# A nanobody against an RNA polymerase sigma subunit

The target, a sigma subunit from a Planctomycetota bacterium: MVDPDVAAMLAFQRGDYDAFQDLVAAHTDSLISYFFFQCRDRQLAEDCCQDVWLKVFKSREDYQPRARFRTFLFRVARNHWIDRFRAQSRRPGETSLDADSEGSEPGGGPLGRIPSEGDDPETRALRSDAARIVARCLRRLPEEMREVYILAEIQELPYAEVAELLRIPVGTVKSRMFNAVRKLREITRGFDEES

The starting nanobody: EVQLQASGGGFVQPGGSLRLSCAASGYTFGFLYMGWFRQAPGKEREFVSAIRTSGSSTTYYADSVKGRFTISRDNSKNTVYLQMNSLRAEDTATYYCAPVLFPFGPDLGGLFGYWGQGTQVTVSS

Modelled complex:
């Protein structure tokens, strides 16, 4: 079965820039989501997303259709994240993307206010209160568990593809996922009592 | 404003079936999952089932209902369903729908105030 996104990427290779725009439209939200759950910073996530699309655009002639497009895309995204994270960690200074939850309390009551259709970016940000709570919980996981959870559960990559992307055995993917779920259950155990 | 309405409960004999509906008005599916919870008198509220609201229709079930209950969704109607078959007396409870942050553990639905109206399911001979 041919992956339609691979077909679009090959068309883009041949100069069909509308196909590239279709790929951007189809995948940008999931790509921003990937970075947001890594860093809990919407602006940084959007910046990283733009950088990934620029990399895909500039390297289009080197693209080879060896995997599903989403797997290729998240490989580019993860490599970008590692490069940016490692550069940050090597600098003298206090900035860490794994640092604190910077004080956004979970919003009480309903997710942000409606309206939802025809919404501007600020209205979409209100819907992200739930995403911020999820991101806060995920940041309490060890990095290796968080990566597996984001790729396998949130982005729905098959375990074999996660294993190849992270360069770890499939058994390690399974065990990290199991442990991530266990820890998330512990982190969330008391939340109903706070309401 | 957001409103979740659970409906479809009722009285049924053991072995019977019911289908619950959760319709959202004004609700945006900003969560990855929607789910069903239940609470019997004198017991804690417990997770029943969840379904992913975007991407695949991946589903999750508590062990006590696996094989008997089926969750589904119709995003064009902004509605989630719970088909309950082979009902037993221990399924008697008020059933609630709410957003689900993590499909395998305690959940933050109550934190958001989205428990809404429940619907009573009574299974008795």
């Amino acid at each position: 079965m041919v992956d339609p996104d691979v077909a679009a990427m090959l068309a883009f290779q041949r100069g069909d820039y509308d196909a590239f725009q279709d790929l951007v439209a189809a995948h940008t939200d999931s790509l921003i989501s990937y970075f947001f759950f890594q860093c809990r910073d919407r602006q940084l996530a959007e910046d990283c997303c733009q950088d990934v699309w620029l990399k895909v655009f500039k390297s289009r002639e080197d693209y080879q259709p060896r995997a599903r497009f989403r797997t290729f895309l998240f490989r580019v995204a993860r490599n970008h994240w590692i490069d940016r994270f490692r550069a940050q960690s090597r600098r003298p200074g206090e900035t860490s993307l794994d640092a604190d939850s910077e004080g956004s309390e979970p919003g009480g009551g309903p997710l942000g206010r409606i309206p939802s259709e025809g919404d501007d970016p600020e209205t979409r940000a209100l819907r992200s209160d739930a995403a911020r709570i999820v991101a806060r919980c995920l940041r309490r996981l060890p990095e290796e568990m968080r990566e597996v959870y984001i790729l396998a559960e949130i982005q729905e990559l098959p375990y074999a593809e996660v294993a190849e992307l992270l360069r770890i055995p499939v058994g390690t993917v399974k065990s990290r996922m199991f442990n991530a779920v266990r820890k998330l259950r512990e982190i969330t155990r008391g939340f109903d009592e706070e309401s | 404003e957001v409103q979740l309405q659970a409906s479809g409960g009722g009285f049924v004999q053991p072995g019977g079936s019911l289908r619950l509906s959760c319709a959202a008005s004004g609700y945006t599916f900003g969560f990855l999952y929607m789910g069903w919870f239940r609470q019997a008198p004198g017991k804690e509220r417990e997770f029943v089932s969840a379904i992913r609201t975007s991407g695949s229709s991946t589903t999750y079930y508590a062990d006590s209902v696996k094989g008997r209950f089926t969750i589904s969704r119709d995003n064009s109607k902004n509605t989630v369903y719970l088909q309950m078959n082979s009902l037993r007396a221990e399924d008697t409870a008020t059933y609630y729908c709410a957003p689900v942050l993590f499909p395998f553990g305690p959940d933050l639905g109550g934190l958001f105030g989205y428990w809404g109206q429940g619907t009573q399911v009574t299974v008795s001979s």

The site was mostly helical. The binder's CDR3 lay across a largely hydrophobic face running from target A130, I133 and V134 to V181, L184 and T188, while CDR1 and CDR2 reached the acidic E153 and E156.

No binding measurements enter this account; every structure and effect is a prediction. Numbering is sequential along each chain, with no antibody scheme. Replacements are in the binder, and the residues they touch are the target's. Each mutant was built on, and compared with, the best design so far, called the template.

## CDR3 along the C-terminal helix

The first mutant was F104->Q + P106->T + D107->K. F104 had packed on V181 and hydrogen-bonded to R185 through its backbone, P106 had rested on T188 and R189, and D107 had grazed D192. Together the replacements severely impaired predicted binding. No reliable pose emerged, though losing a buried ring is a plausible cause.

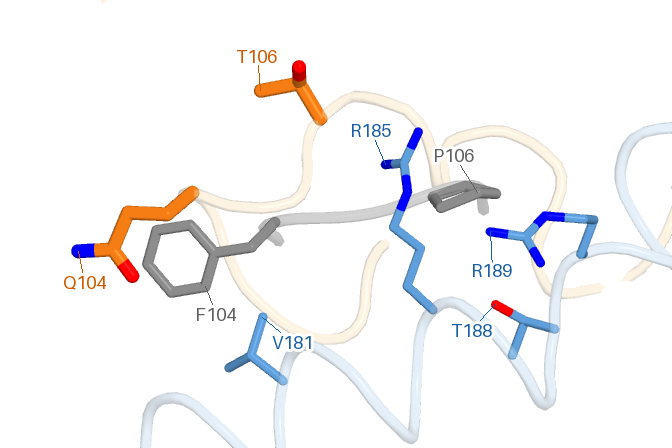
F104->Q and P106->T near V181, R185, T188 and R189, with old side chains gray, new ones orange and target residues blue. Each close-up shows one of several predicted models, with close polar atoms joined by dashes; the discussion ignores those that don't recur across predictions.

In V100->L + D107->H, the valine had no stable contact and the aspartate only brushed D192. This variant was predicted to engage the target more strongly, and became the template. The pose shifted, H107 packed on D192 and binder L101 gained A130, while L100 still made no steady contact. Removing a negative charge beside D192 probably helped, although neither replacement was tested alone.

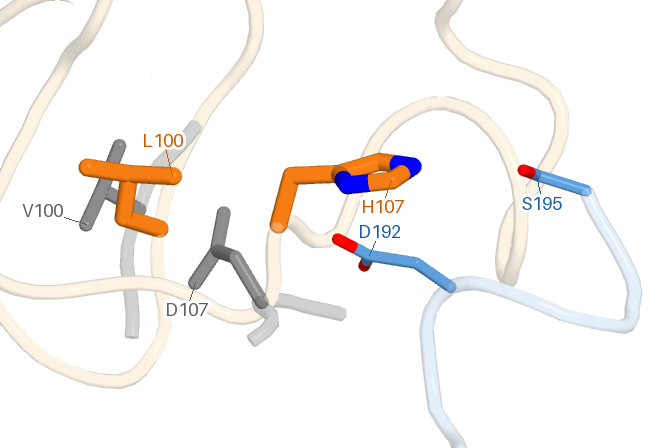
D107->H and V100->L near target D192 and S195, with the old binder overlaid on the new pose.

Next came P106->T + H107->Q, where the proline lay on T188 and F191 and the histidine on D192. Here the pair raised predicted binding and was carried forward. In a shifted pose, T106 kept T188, and Q107 added a hydrogen bond to D192. An amide is a natural donor to a carboxylate, which may explain the gain. Evidently threonine at 106 had not been enough by itself to sink the first mutant.

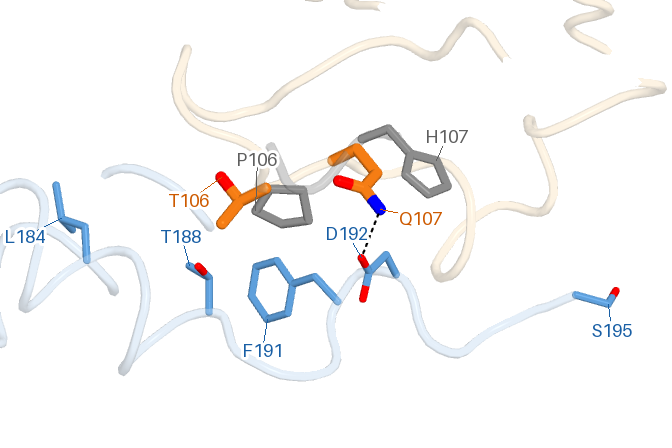
H107->Q and P106->T beside target T188, F191 and D192.

## The hydrophobic face and its rim

Y33->G + L101->N + F112->E altered a tyrosine hydrogen-bonded to E153, a leucine set against A130, I133, V134 and F191, and a phenylalanine on L126. Grafting these onto the template greatly loosened its predicted grip. The complex could not be modelled with confidence. Presumably polar side chains suited the greasy surface badly, but the missing tyrosine hydroxyl could also have mattered.

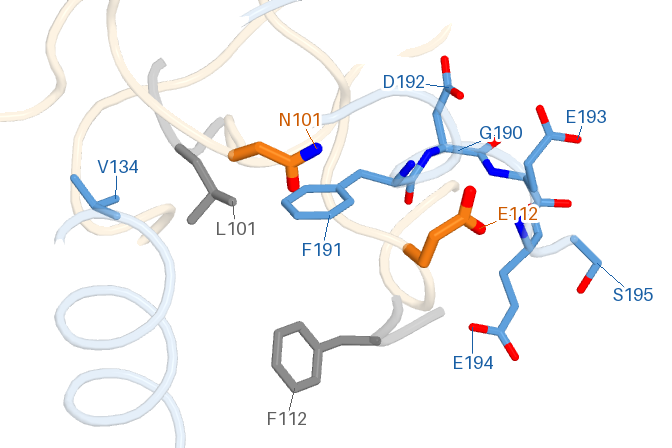
L101->N and F112->E overlaid on the template's pose, near target V134, F191 and D192.

Before F31->Y + F104->Q + L108->F, F31 packed on A130, F104 covered V181, L184 and R185, and L108 skimmed A130 and I133. For this variant, predicted affinity declined steeply. The binder moved, leaving Y31 with glancing contacts, F108 with no steady partner and binder F112 off L126. Q104 kept the backbone bond to R185 but none of the packing, suggesting that this bond could not stand in for the ring.

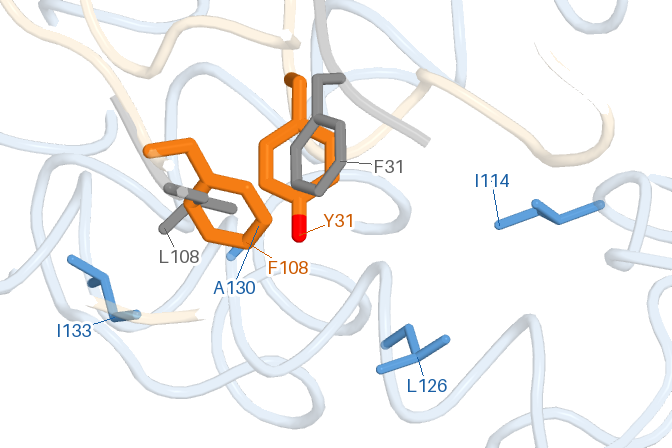
F31->Y and L108->F with target L126, A130 and I133.

S56->R + T106->I replaced a CDR2 serine hydrogen-bonded to E156 and the threonine on T188. With both in place, the target was predicted to be engaged less well. R56 packed on E156 and made backbone-mediated hydrogen bonds with it, and I106 spread over L184, R185 and T188, but binder Q107 lost D192. The extra packing may have come at the expense of that polar anchor.

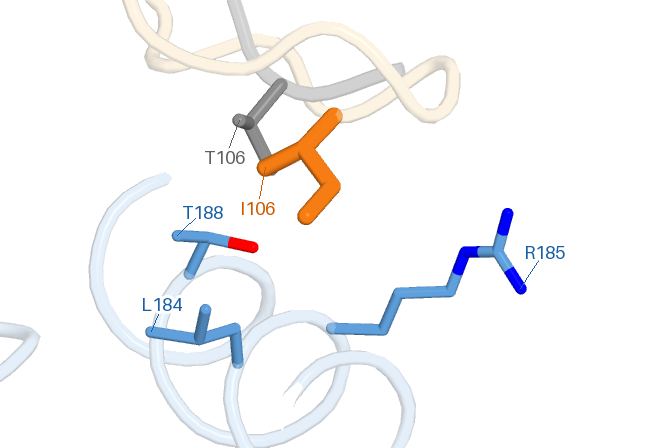
T106->I against target L184, R185 and T188.

Y33->N + F104->P changed both the E153 hydrogen bond donor and the ring on V181, L184 and R185. The combination badly impaired predicted binding. With no trustworthy pose to inspect, I can only infer that asparagine was too short to reach E153, or that proline covered too little surface and constrained the loop.

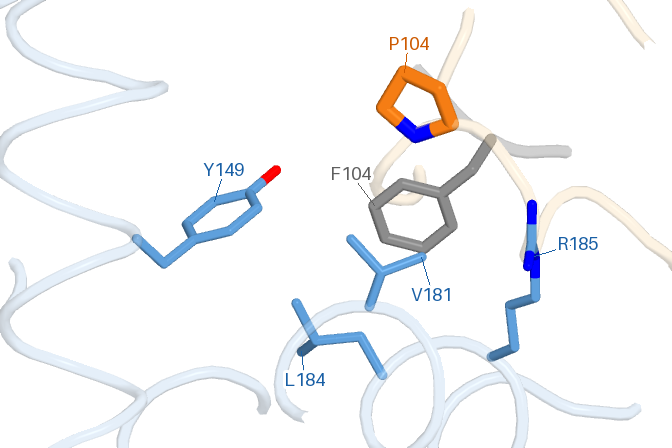
F104->P overlaid on the template's pose, among target Y149, V181, L184 and R185.

S56->D + F104->Y revisited the serine at E156 and the same ring. This variant was predicted to engage the target far less strongly than the template. Again no convincing pose was found. Aspartate would face a like charge at E156, and tyrosine might bury an unpaired hydroxyl; either could have been responsible.

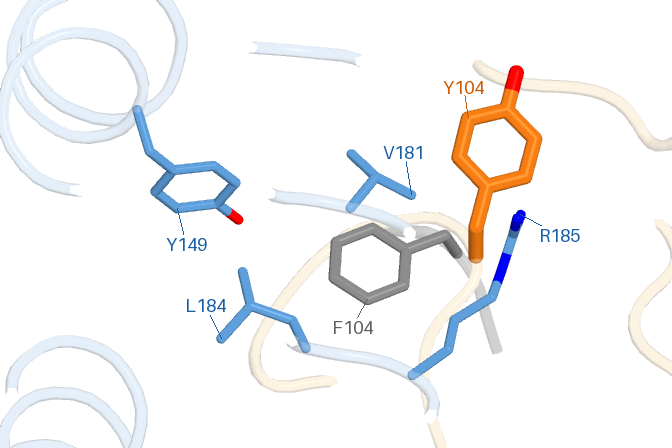
F104->Y overlaid on the template's pose, near target Y149, V181, L184 and R185.

In Y27->F + S54->D + G105->L, the tyrosine had touched T123, the serine I114, and the glycine nothing consistently. Here predicted binding stayed about level, and the template was retained. F27 lost its contact and D54 sat unfavorably near E156. As the pose shifted, binder F104 gave up its packing, while L105 took over L184 and R185 and binder L108 reached T188. One hydrophobic residue seems to have covered for another.

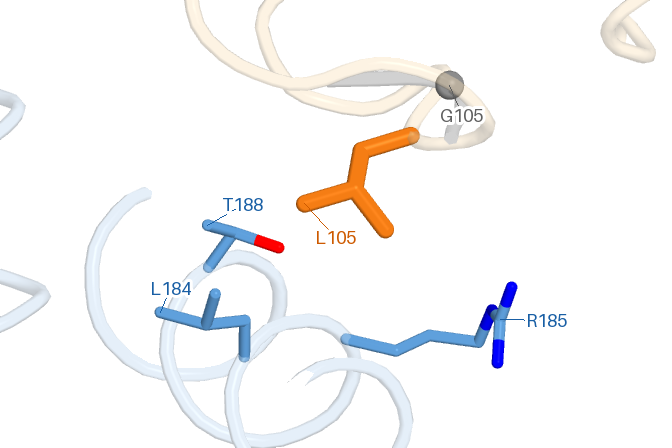
G105->L beside target L184, R185 and T188.

S56->Y + L101->Y + F102->Q involved the E156 hydrogen bond, the leucine on the A130–V134 patch, and a phenylalanine nested among V134, C137, Y149, L184 and T188. Grafting them in sharply weakened the predicted grip. No dependable pose remained. Glutamine would fill that hydrophobic pocket poorly, though the two bulky tyrosines may share the blame.

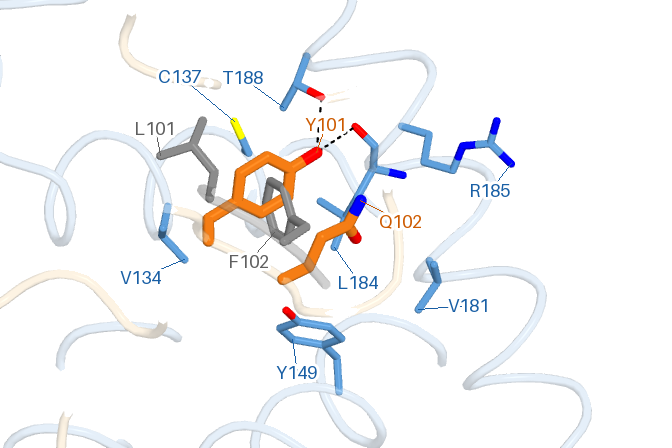
L101->Y and F102->Q near target V134, C137, Y149 and L184.

## The acidic flanks

Ahead of T58->K + Q107->G + L108->S, T58 only grazed E156, Q107 bonded to D192, and L108 lay lightly on A130 and I133. For this variant, predicted affinity improved, making it the new template. K58 formed a salt bridge with E153, and the backbones of G107 and S108 both hydrogen-bonded to D192. Binder L111 also gained F191, and binder F112 gained I133. Smaller side chains probably let the main chain approach D192, while the lysine complemented the other acidic flank; their shares cannot be separated.

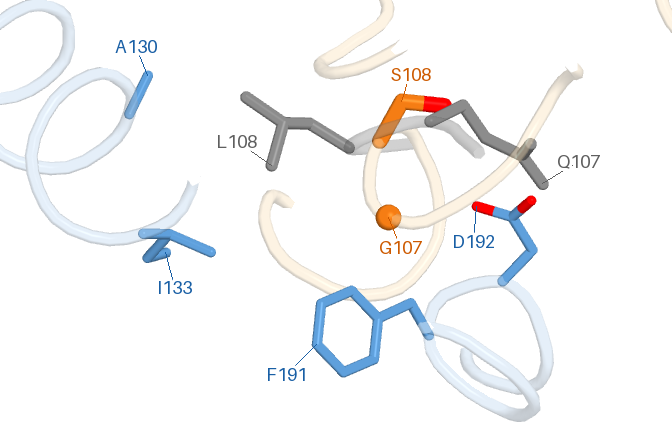
Q107->G and L108->S with target A130, I133, F191 and D192.

S56->G + T106->D removed the hydroxyls of a serine bonded to E156 and a threonine that now both packed on and bonded to T188. With these in place, predicted engagement was much worse. G56 kept only its backbone bond. D106 formed a salt bridge with R185, but the backbone bonds from binder G107 to D192 and binder L111 to F191 vanished. The new ion pair may have drawn the loop out of position.

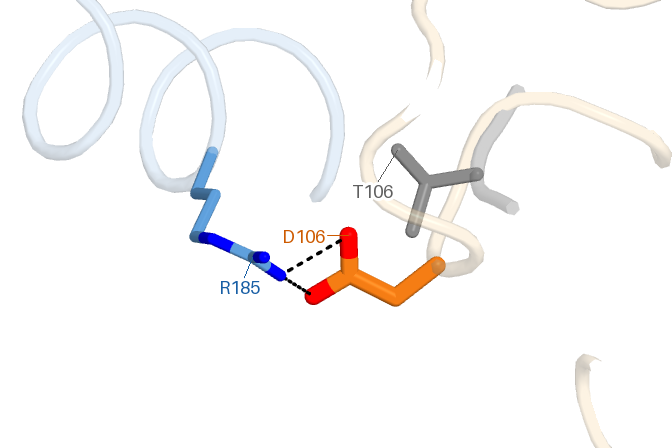
T106->D and target R185, with the old binder overlaid on the new pose.

## The turns of CDR2 and CDR3

G55->P + F104->L replaced a glycine at the fringe of E156 and the ring over V181, L184 and R185. The pair strongly impaired predicted binding. P55 packed on E156 in a shifted pose, but binder S56 lost its backbone bond there and binder T106 its bond to T188. L104 retained just a backbone bond to R185. Leucine apparently did not reproduce the ring's fit, and proline may have distorted CDR2.

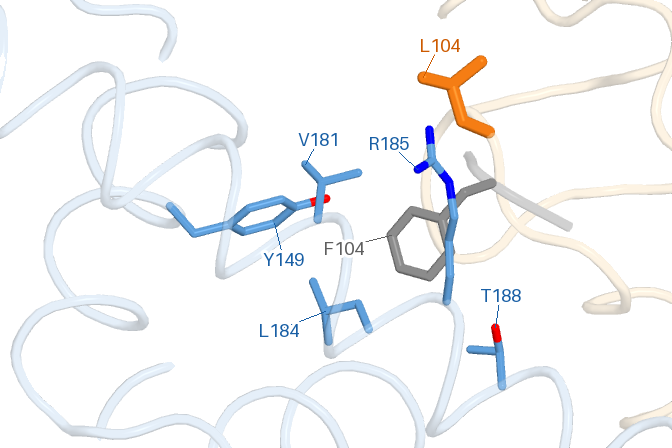
F104->L among target V181, L184, R185 and T188.

In P103->L + G105->P, both original residues made only slight contact, the proline with Y149 and E153, the glycine with D192. The variant was predicted to engage the target far more weakly. L103 found no steady partner and P105 just brushed V181. The pose moved, breaking hydrogen bonds from binder Y60 to E153, T106 to T188 and G107 to D192. The original pair probably served to shape the loop.

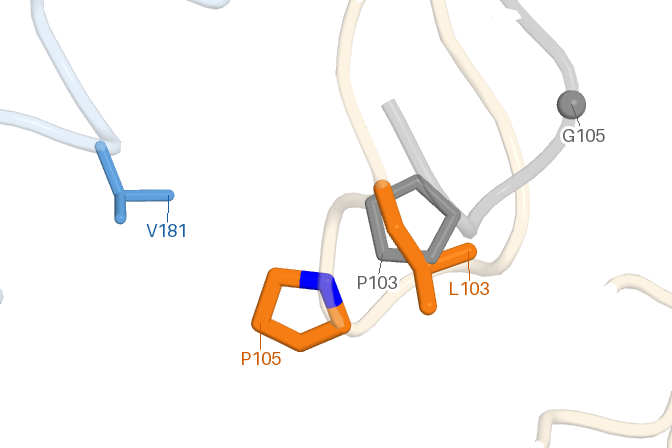
G105->P and P103->L near target V181, with the old binder overlaid on the new pose.

F102->Y + P103->A + G107->R changed the ring in the V134–L184 pocket, the proline beside Y149 and E153, and the glycine bonded to D192. Here the replacements lowered predicted binding drastically. No pose was credible, so the cause is uncertain: a buried hydroxyl, a slacker turn or crowding near D192 would each make sense.

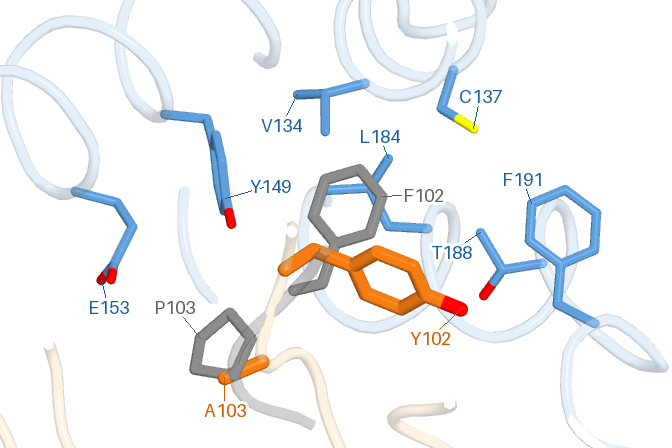
F102->Y and P103->A overlaid on the template's pose, near target V134, C137, Y149 and L184.

G55->R + P103->L + S108->G altered the light contacts at E156 and at Y149 and E153, along with the serine whose backbone bonded to D192. Grafting these on cost much of the predicted grip. R55 landed near the target's like-charged R70, and neither L103 nor G108 held a contact. In the shifted pose, binder S56 lost its backbone bond to E156, and binder K58 and Y60 let go of E153. Charge repulsion and an altered CDR3 turn were both likely contributors.

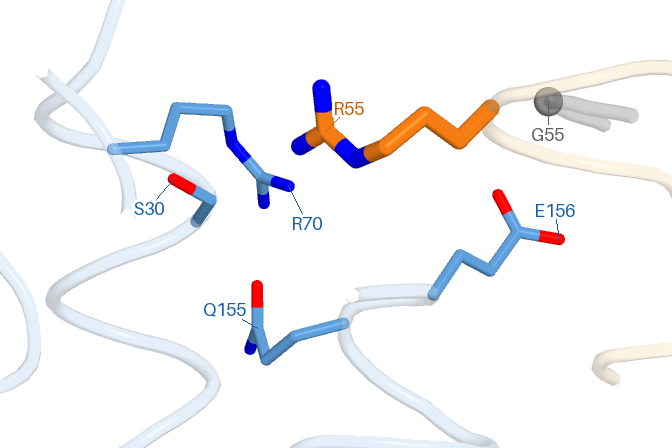
G55->R with target S30, R70, Q155 and E156.

## What the target wants

The best design was the template produced by T58->K + Q107->G + L108->S. Relative to the start it carried T58->K + V100->L + P106->T + D107->G + L108->S, and it was predicted to bind far better, with a confidently modelled interface.

Its sequence: EVQLQASGGGFVQPGGSLRLSCAASGYTFGFLYMGWFRQAPGKEREFVSAIRTSGSSKTYYADSVKGRFTISRDNSKNTVYLQMNSLRAEDTATYYCAPLLFPFGTGSGGLFGYWGQGTQVTVSS

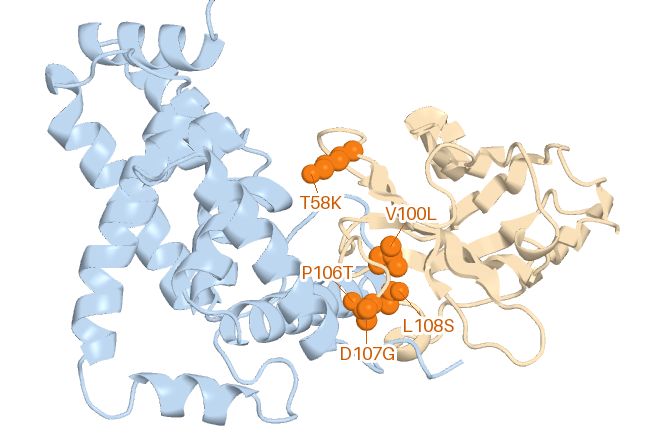
The final complex, target pale blue and binder pale orange, with side chains that differ from the start as orange spheres.

The predictions favor a hydrophobic CDR3 core: binder L101 on A130, I133 and V134, F102 in the pocket by C137 and Y149, F104 over V181, L184 and R185, and F112 on L126 and I133. Every mutant replacing one of these fared much worse, though always with other replacements present.

Around that core, they favor hydrogen bond donors and well-placed positive charge. Binder Y33, R52, K58 and Y60 served E153, while R52 and S56 served E156. At the other flank, threonine at 106 suited T188, and small residues at 107 and 108 offered their backbones to D192.

The predictions argue against polar replacements in the core, acidic residues facing the target's carboxylates, arginine near its R70, and disturbing binder G55 or P103. A new salt bridge or extra packing tended not to pay when existing anchors were lost with it.